# A nanobody against the edge of the PurS sheet

The target was PurS from Pseudomonadota, a subunit of the purine biosynthesis enzyme phosphoribosylformylglycinamidine synthase. The site spanned its last strand, a neighbouring helix and nearby loops.

Target sequence: MKVRIYVMPRKEVLDPQGKAIMSSLSTLGFSNLQEVRQGKLLELTLAEQNTDKIADIVHEMCKKLLVNEIIEDYNFEIVQNT

Starting nanobody, numbered sequentially along the chain: QVQLQESGGGLVQAGDSLRLSCAASGRSISYLSMGWFRQAPGKEREFVAASGSRTEYADSVKGRFTISRNNAKNTVYLQMNSLKPEDTAVYYCVASLWYSSNYRHLLDESAYWGQGTQVTVSS

Structure prediction before any mutation:
Amino acid sequence: MKVRIYVMPRKEVLDPQGKAIMSSLSTLGFSNLQEVRQGKLLELTLAEQNTDKIADIVHEMCKKLLVNEIIEDYNFEIVQNT
Amino acid sequence: QVQLQESGGGLVQAGDSLRLSCAASGRSISYLSMGWFRQAPGKEREFVAASGSRTEYADSVKGRFTISRNNAKNTVYLQMNSLKPEDTAVYYCVASLWYSSNYRHLLDESAYWGQGTQVTVSS
């Protein structure tokens, strides 16, 4: 099964990458920006078919490596290839 | 589009127990961060319990309340033991697509809220 994991900086945490992007876009003439926040998308292909087991595996991967829980939040979805 | 429906509230005496249920639809609770908040009349909403990547409890309910899940029924529970008059409130079930290290993300605008169930504890 394919899993998509979205990782974003927490709202209360400084995001220097988002600030740099917003500054650059403002210089390029995009004047109606209020905020830019940058995250990452991870796509995994897992051999597991049981969706409850997949959720447990994803949580462990996020806790151990994929997400810095001090500064980031995550969301995931299971995507089937039709 | 997650819909949440609480049940199990009522009037009880101090020292009694109640179990609240929150039935979810639209998404499996296996992919949801879930929690319970409560609001007494004239007061702000107060955190009670959360079940996400971790389980959290407010200090005022720790040891008395337990949050749990039944994924097969797509339902979250709040077991409330040793109830006190100060536990009187409307109890809300809350869900988020996002997982965080603490419960505060359940207060975000993207969170889904149930309609609430009244719990009244008489002395």

CDR3 paired with the backbone of target Y74, flanked by CDR1 near target F76 and CDR2 near target K63. Each step altered the template, meaning the best design so far. All structures and outcomes were predictions, untested by experiment.

## The strand and its flanks

The first step made Y31R in CDR1, replacing a tyrosine that lay against target F76 and I78. Computed binding held level, so the template stayed. Arginine covered the same pair, perhaps with its aliphatic stem.

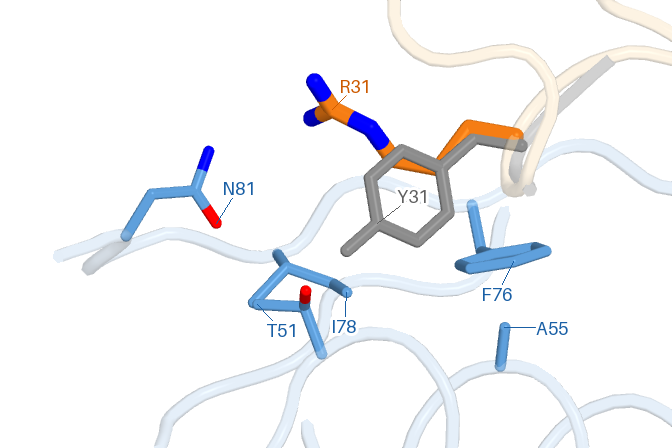
Y31R, with the old side chain gray, the new one orange, and target residues including F76 and I78 blue. Only one of the repeated predictions is pictured each time, with dashes for its possible hydrogen bonds; the text counts only contacts that most of the models share.

Next came R27T and S53R. R27 had hydrogen-bonded to the backbone of target F76, and the backbone of S53 to target K63. The pair scored alongside the template and was dropped. T27 lost steady contact while R53 bonded to the backbones of target E69 and E72, possibly an even trade.

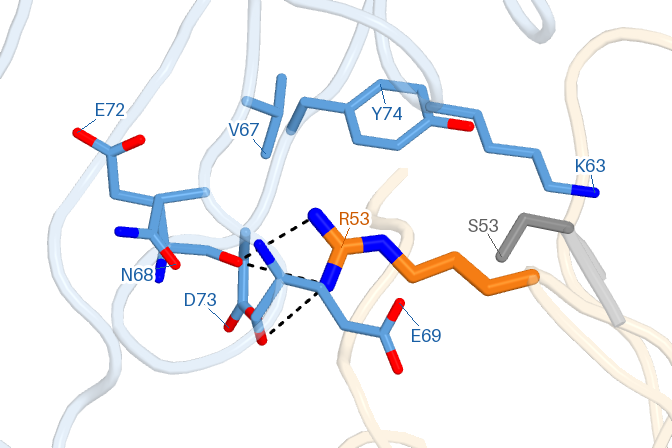
S53R near target K63, E69, E72 and Y74.

S30T, S53P, W98M and Y99R came together. The serines had bonded to target D52 and K63. W98 had covered target Y6, M8 and D73 through N75, and Y99 target H59, Y74 and F76. This variant scored far below the template. It could not be placed reliably; losing two aromatics was a plausible cause, though no change was isolated.

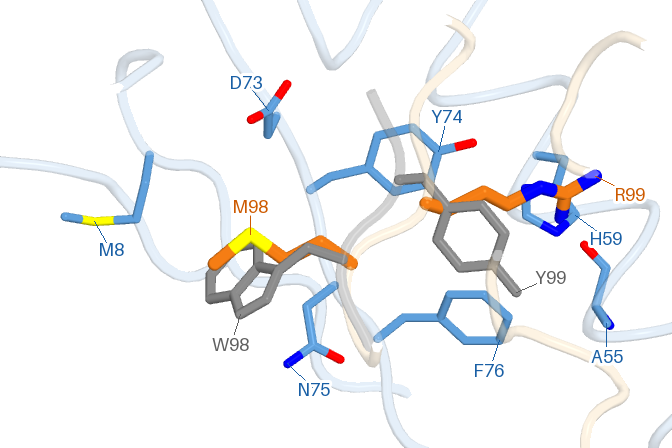
Y99R and W98M, overlaid on the template's pose, near target M8, H59 and Y74.

Y31L put a branched aliphatic residue where tyrosine met target F76 and I78. It was predicted to stabilize the complex and became the template. Leucine kept both contacts and added target T51, suggesting a good fit to this largely nonpolar patch.

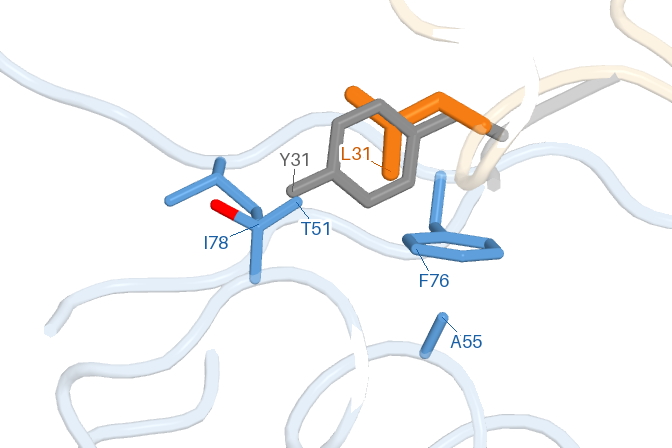
Y31L among target T51, A55, F76 and I78.

In CDR3, S100R replaced a serine that hydrogen-bonded to target R10 and D73. Computed binding went down. Arginine formed salt bridges with target E12 and D73 but approached the positive R10, and binder S101 lost its bond to the backbone of target E69. Repulsion and crowding probably outweighed the new pairs.

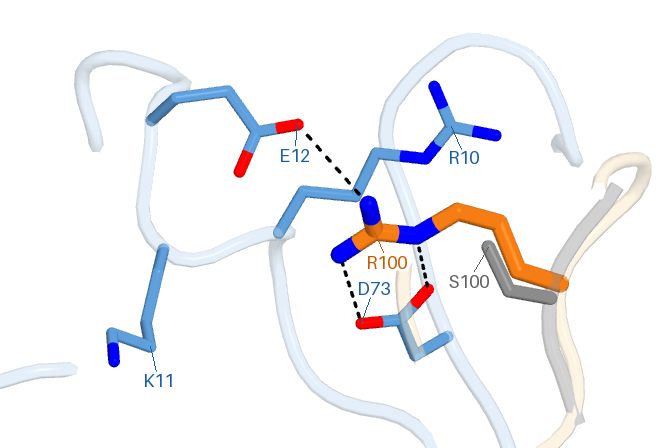
S100R beside target R10, E12 and D73.

S30N and Y99F followed. S30 had bonded to target D52, while Y99 rested on target H59, Y74 and F76. The combination was expected to enhance affinity, and both changes were carried forward. N30 kept its bond and reached target A55; F99 preserved the ring contacts and backbone pairing. The hydroxyl seemed dispensable, but either change could have supplied the gain.

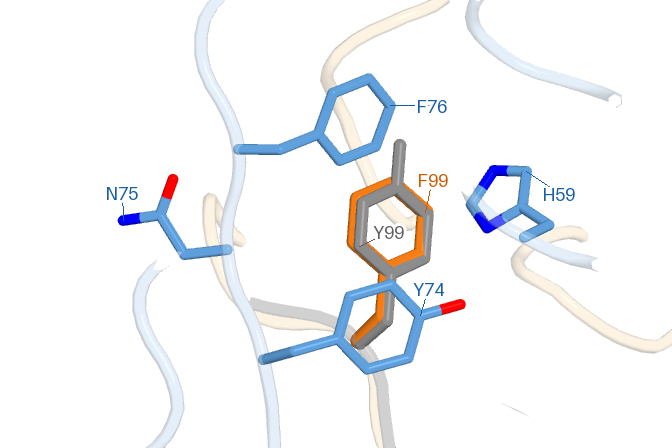
Y99F against target H59, Y74 and F76.

L97T altered a residue that only grazed target Y74 and N75. Predicted affinity hardly moved, and leucine stayed. Threonine was just as peripheral, which likely explained the indifference.

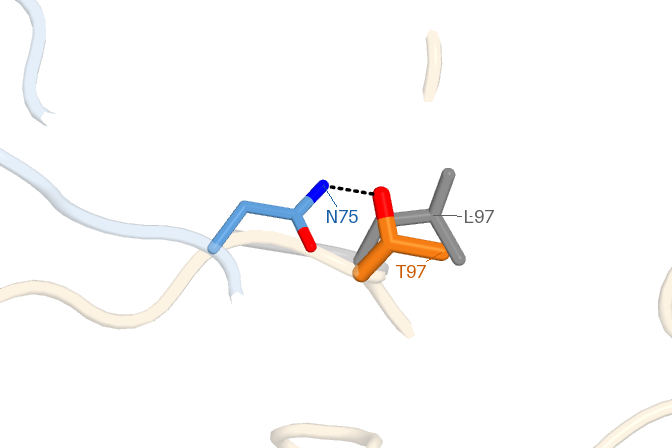
L97T next to target N75.

## Around target K63, E69 and D73

One step combined S53D, R54N and W98F. S53 had bonded to target K63, R54 had formed a salt bridge with target E69, and W98 had stretched from the last strand to target Y6 and M8. Computed binding fell sharply. The bridge vanished, D53 sat near the like charge of E69, and the smaller ring missed Y6 and M8. Any of these could have contributed.

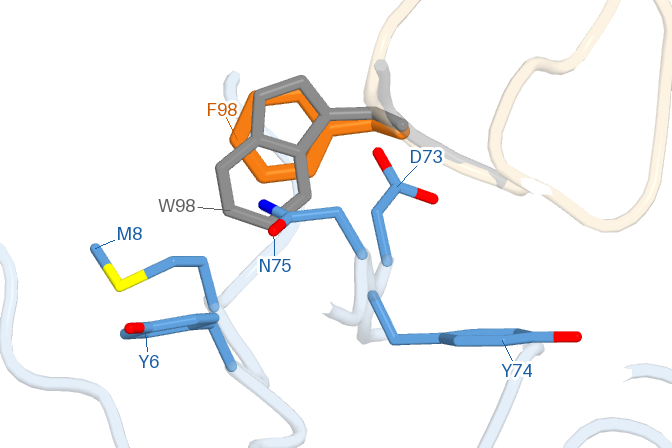
W98F with target Y6, M8 and D73 through N75.

S53D was then paired with S100R, replacing the serines bonded to target K63 and to target R10 and D73. The variant scored below the template. D53 lay near target E69 and R100 near target R10, so both probably met repulsion, and binder S101 again lost its bond to the target backbone.

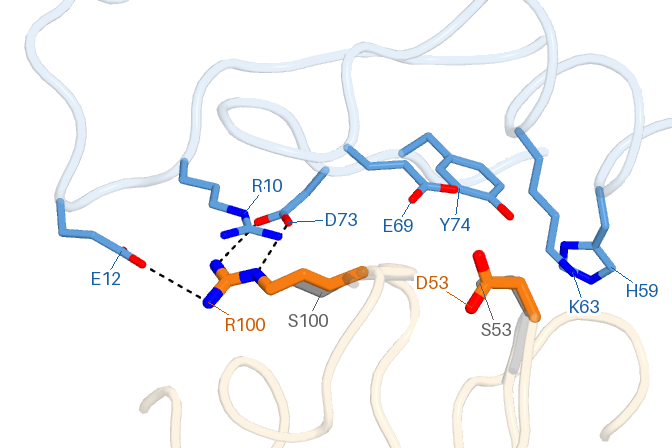
S53D and S100R with target R10, K63, E69 and D73.

W98N, F99D and N102E changed the two rings lying around target Y74 and an asparagine that brushed target R10. They were predicted to destabilize the complex severely. No dependable pose emerged, and short polar groups presumably could not replace the aromatic surface.

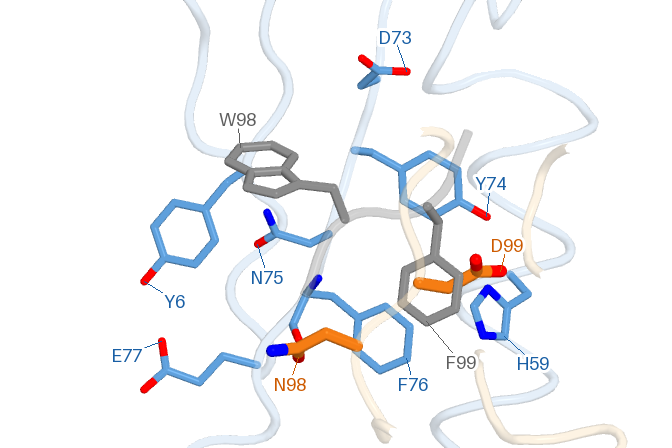
F99D and W98N near target Y6, H59, Y74 and F76.

S53M, on its own, lengthened the residue whose backbone bonded to target K63. Computed binding was essentially unchanged, and serine remained. Methionine lay across target K63, V67, E69 and Y74, but binder N71 lost target D52 and binder F99 lost target F76, perhaps cancelling the benefit.

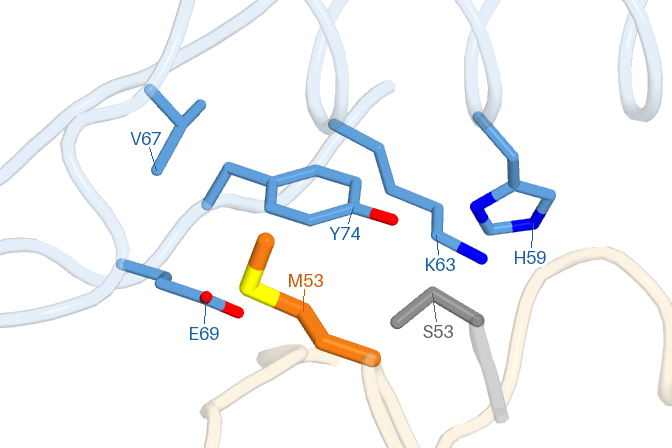
S53M among target K63, V67, E69 and Y74.

N30S, S53F and H105Y came next. N30 had touched target D52 and A55, S53 had bonded to target K63, and H105 had no consistent partner. The set was expected to reduce affinity greatly. F53 settled on target H59, E60 and K63, the nanobody shifted, and binder R27 and L31 lost target F76. The rigid ring may have forced that movement, though it was not tested alone.

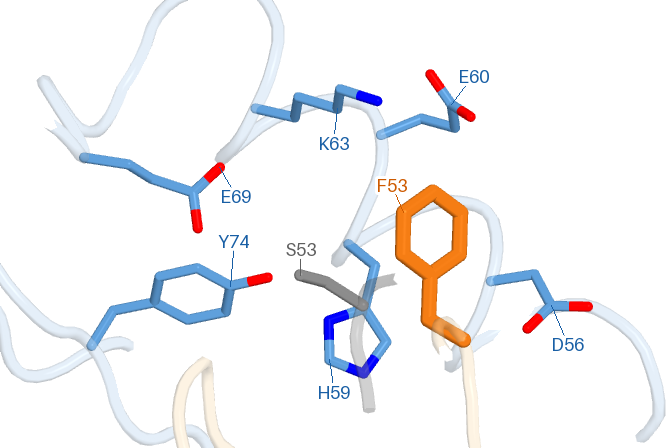
S53F near target H59, E60 and K63.

## The target's R10 loop and helix

S101N replaced a serine bonded to target R10 and the backbone of target E69. It scored level with the template and was not kept. Asparagine made the same bonds, so either small polar residue appeared adequate.

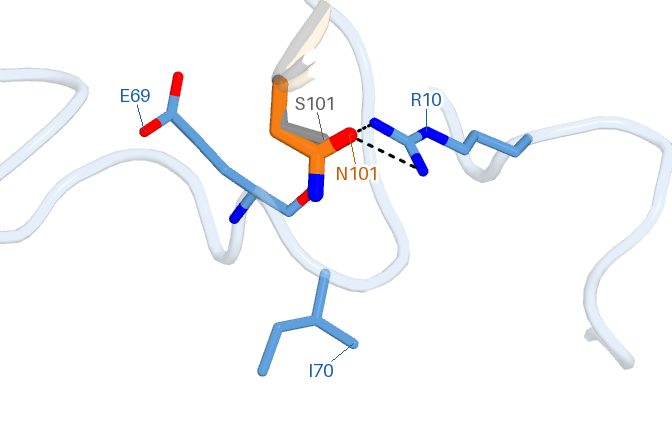
S101N with target R10, E69 and I70.

L31Y, S53M, L97T and A111S were introduced together. L31 had rested on target F76 and I78, S53 had bonded to target K63, L97 had skimmed the strand, and A111 had no lasting contact. Computed binding went up, and all four entered the template.

Y31 added target A55 and a bond to the backbone of target T51, M53 again spanned target K63, V67, E69 and Y74, and binder N102 gained a bond to target E12. Yet S53M and L97T had each been neutral, and leucine had earlier beaten tyrosine at position 31. The gain may therefore have depended on context, and could not be assigned to one change.

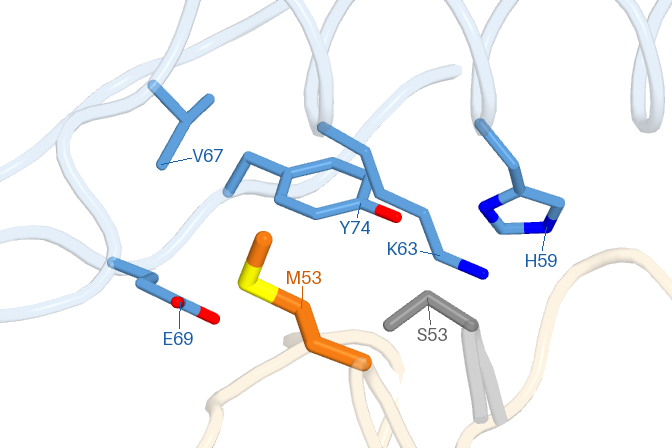
S53M beside target H59, K63, V67, E69 and Y74.

In the step combining S28K, N102Q and E109D, S28 had been at the fringe of target D52, N102 had bonded to target E12, and E109 had no steady partner. The variant scored above the template and replaced it. K28 bonded to target T51 and formed a salt bridge with target D52, Q102 leaned on target R10, and D109 remained unengaged. The new charge pair was an attractive but unproven explanation.

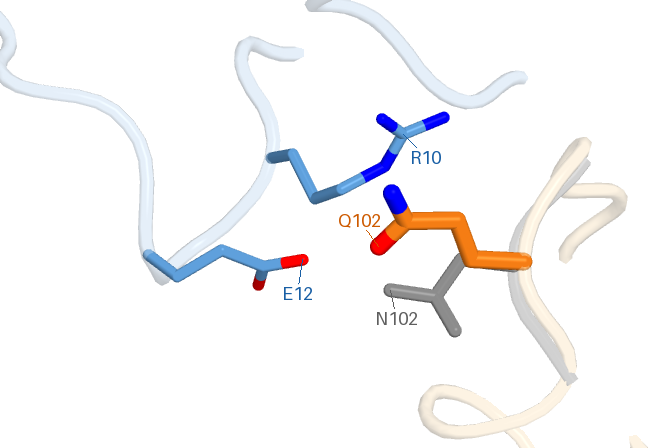
N102Q near target R10 and E12.

F99V, Q102N and H105N altered the ring on target H59, Y74 and F76, the glutamine on target R10, and a histidine by then bonded to target D73. Computed binding dropped steeply. V99 kept the backbone pairing but packed only against Y74, and both asparagines made marginal contact. Backbone pairing apparently could not make up for the lost side-chain contacts.

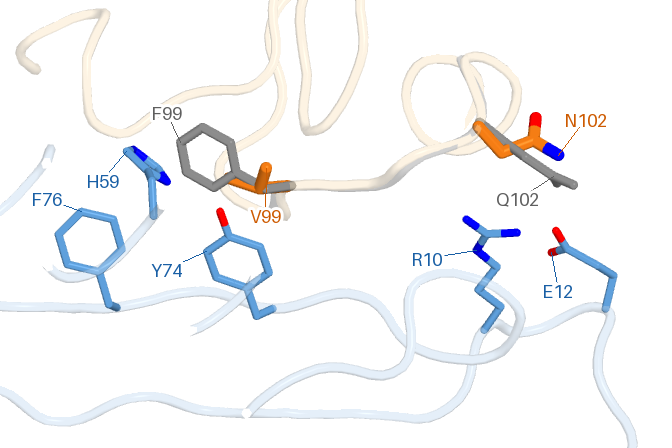
F99V and Q102N with target R10, H59, Y74 and F76.

## What the PurS surface favored

The best design came from the S28K, N102Q and E109D step and scored far above the start. It also carried S30N, S53M, L97T, Y99F and A111S, with tyrosine restored at position 31.

Final sequence: QVQLQESGGGLVQAGDSLRLSCAASGRKINYLSMGWFRQAPGKEREFVAASGMRTEYADSVKGRFTISRNNAKNTVYLQMNSLKPEDTAVYYCVASTWFSSQYRHLLDDSSYWGQGTQVTVSS

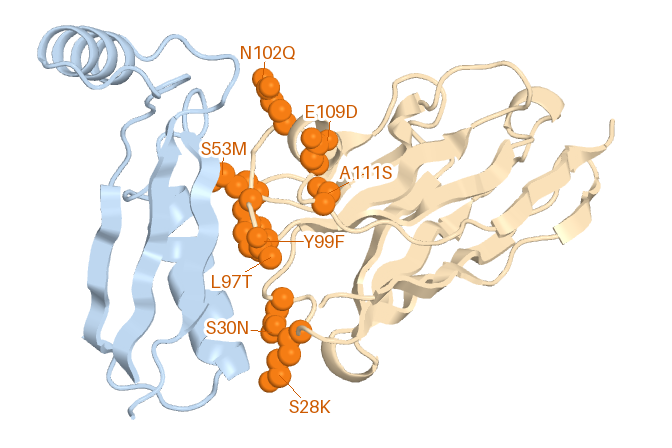
The final complex, with PurS pale blue, the nanobody pale orange, and side chains that differ from the start as orange spheres.

The predictions favored an aromatic centre in CDR3: W98 reaching target Y6 and M8, and F99 covering target H59, Y74 and F76 while pairing with the strand. Beside it, small polar residues at binder positions 100 and 101 suited target R10, D73 and the E69 backbone.

On the flanks, the favored CDR1 offered K28 and N30 to target D52, and leucine or tyrosine at 31, depending on context, to target F76 and I78. CDR2 accommodated a flexible methionine at 53 and kept R54 paired with target E69.

The predictions disfavored arginine at binder position 100, next to target R10. They also went against combinations that shrank or removed the central rings, or placed aspartate or phenylalanine at binder position 53.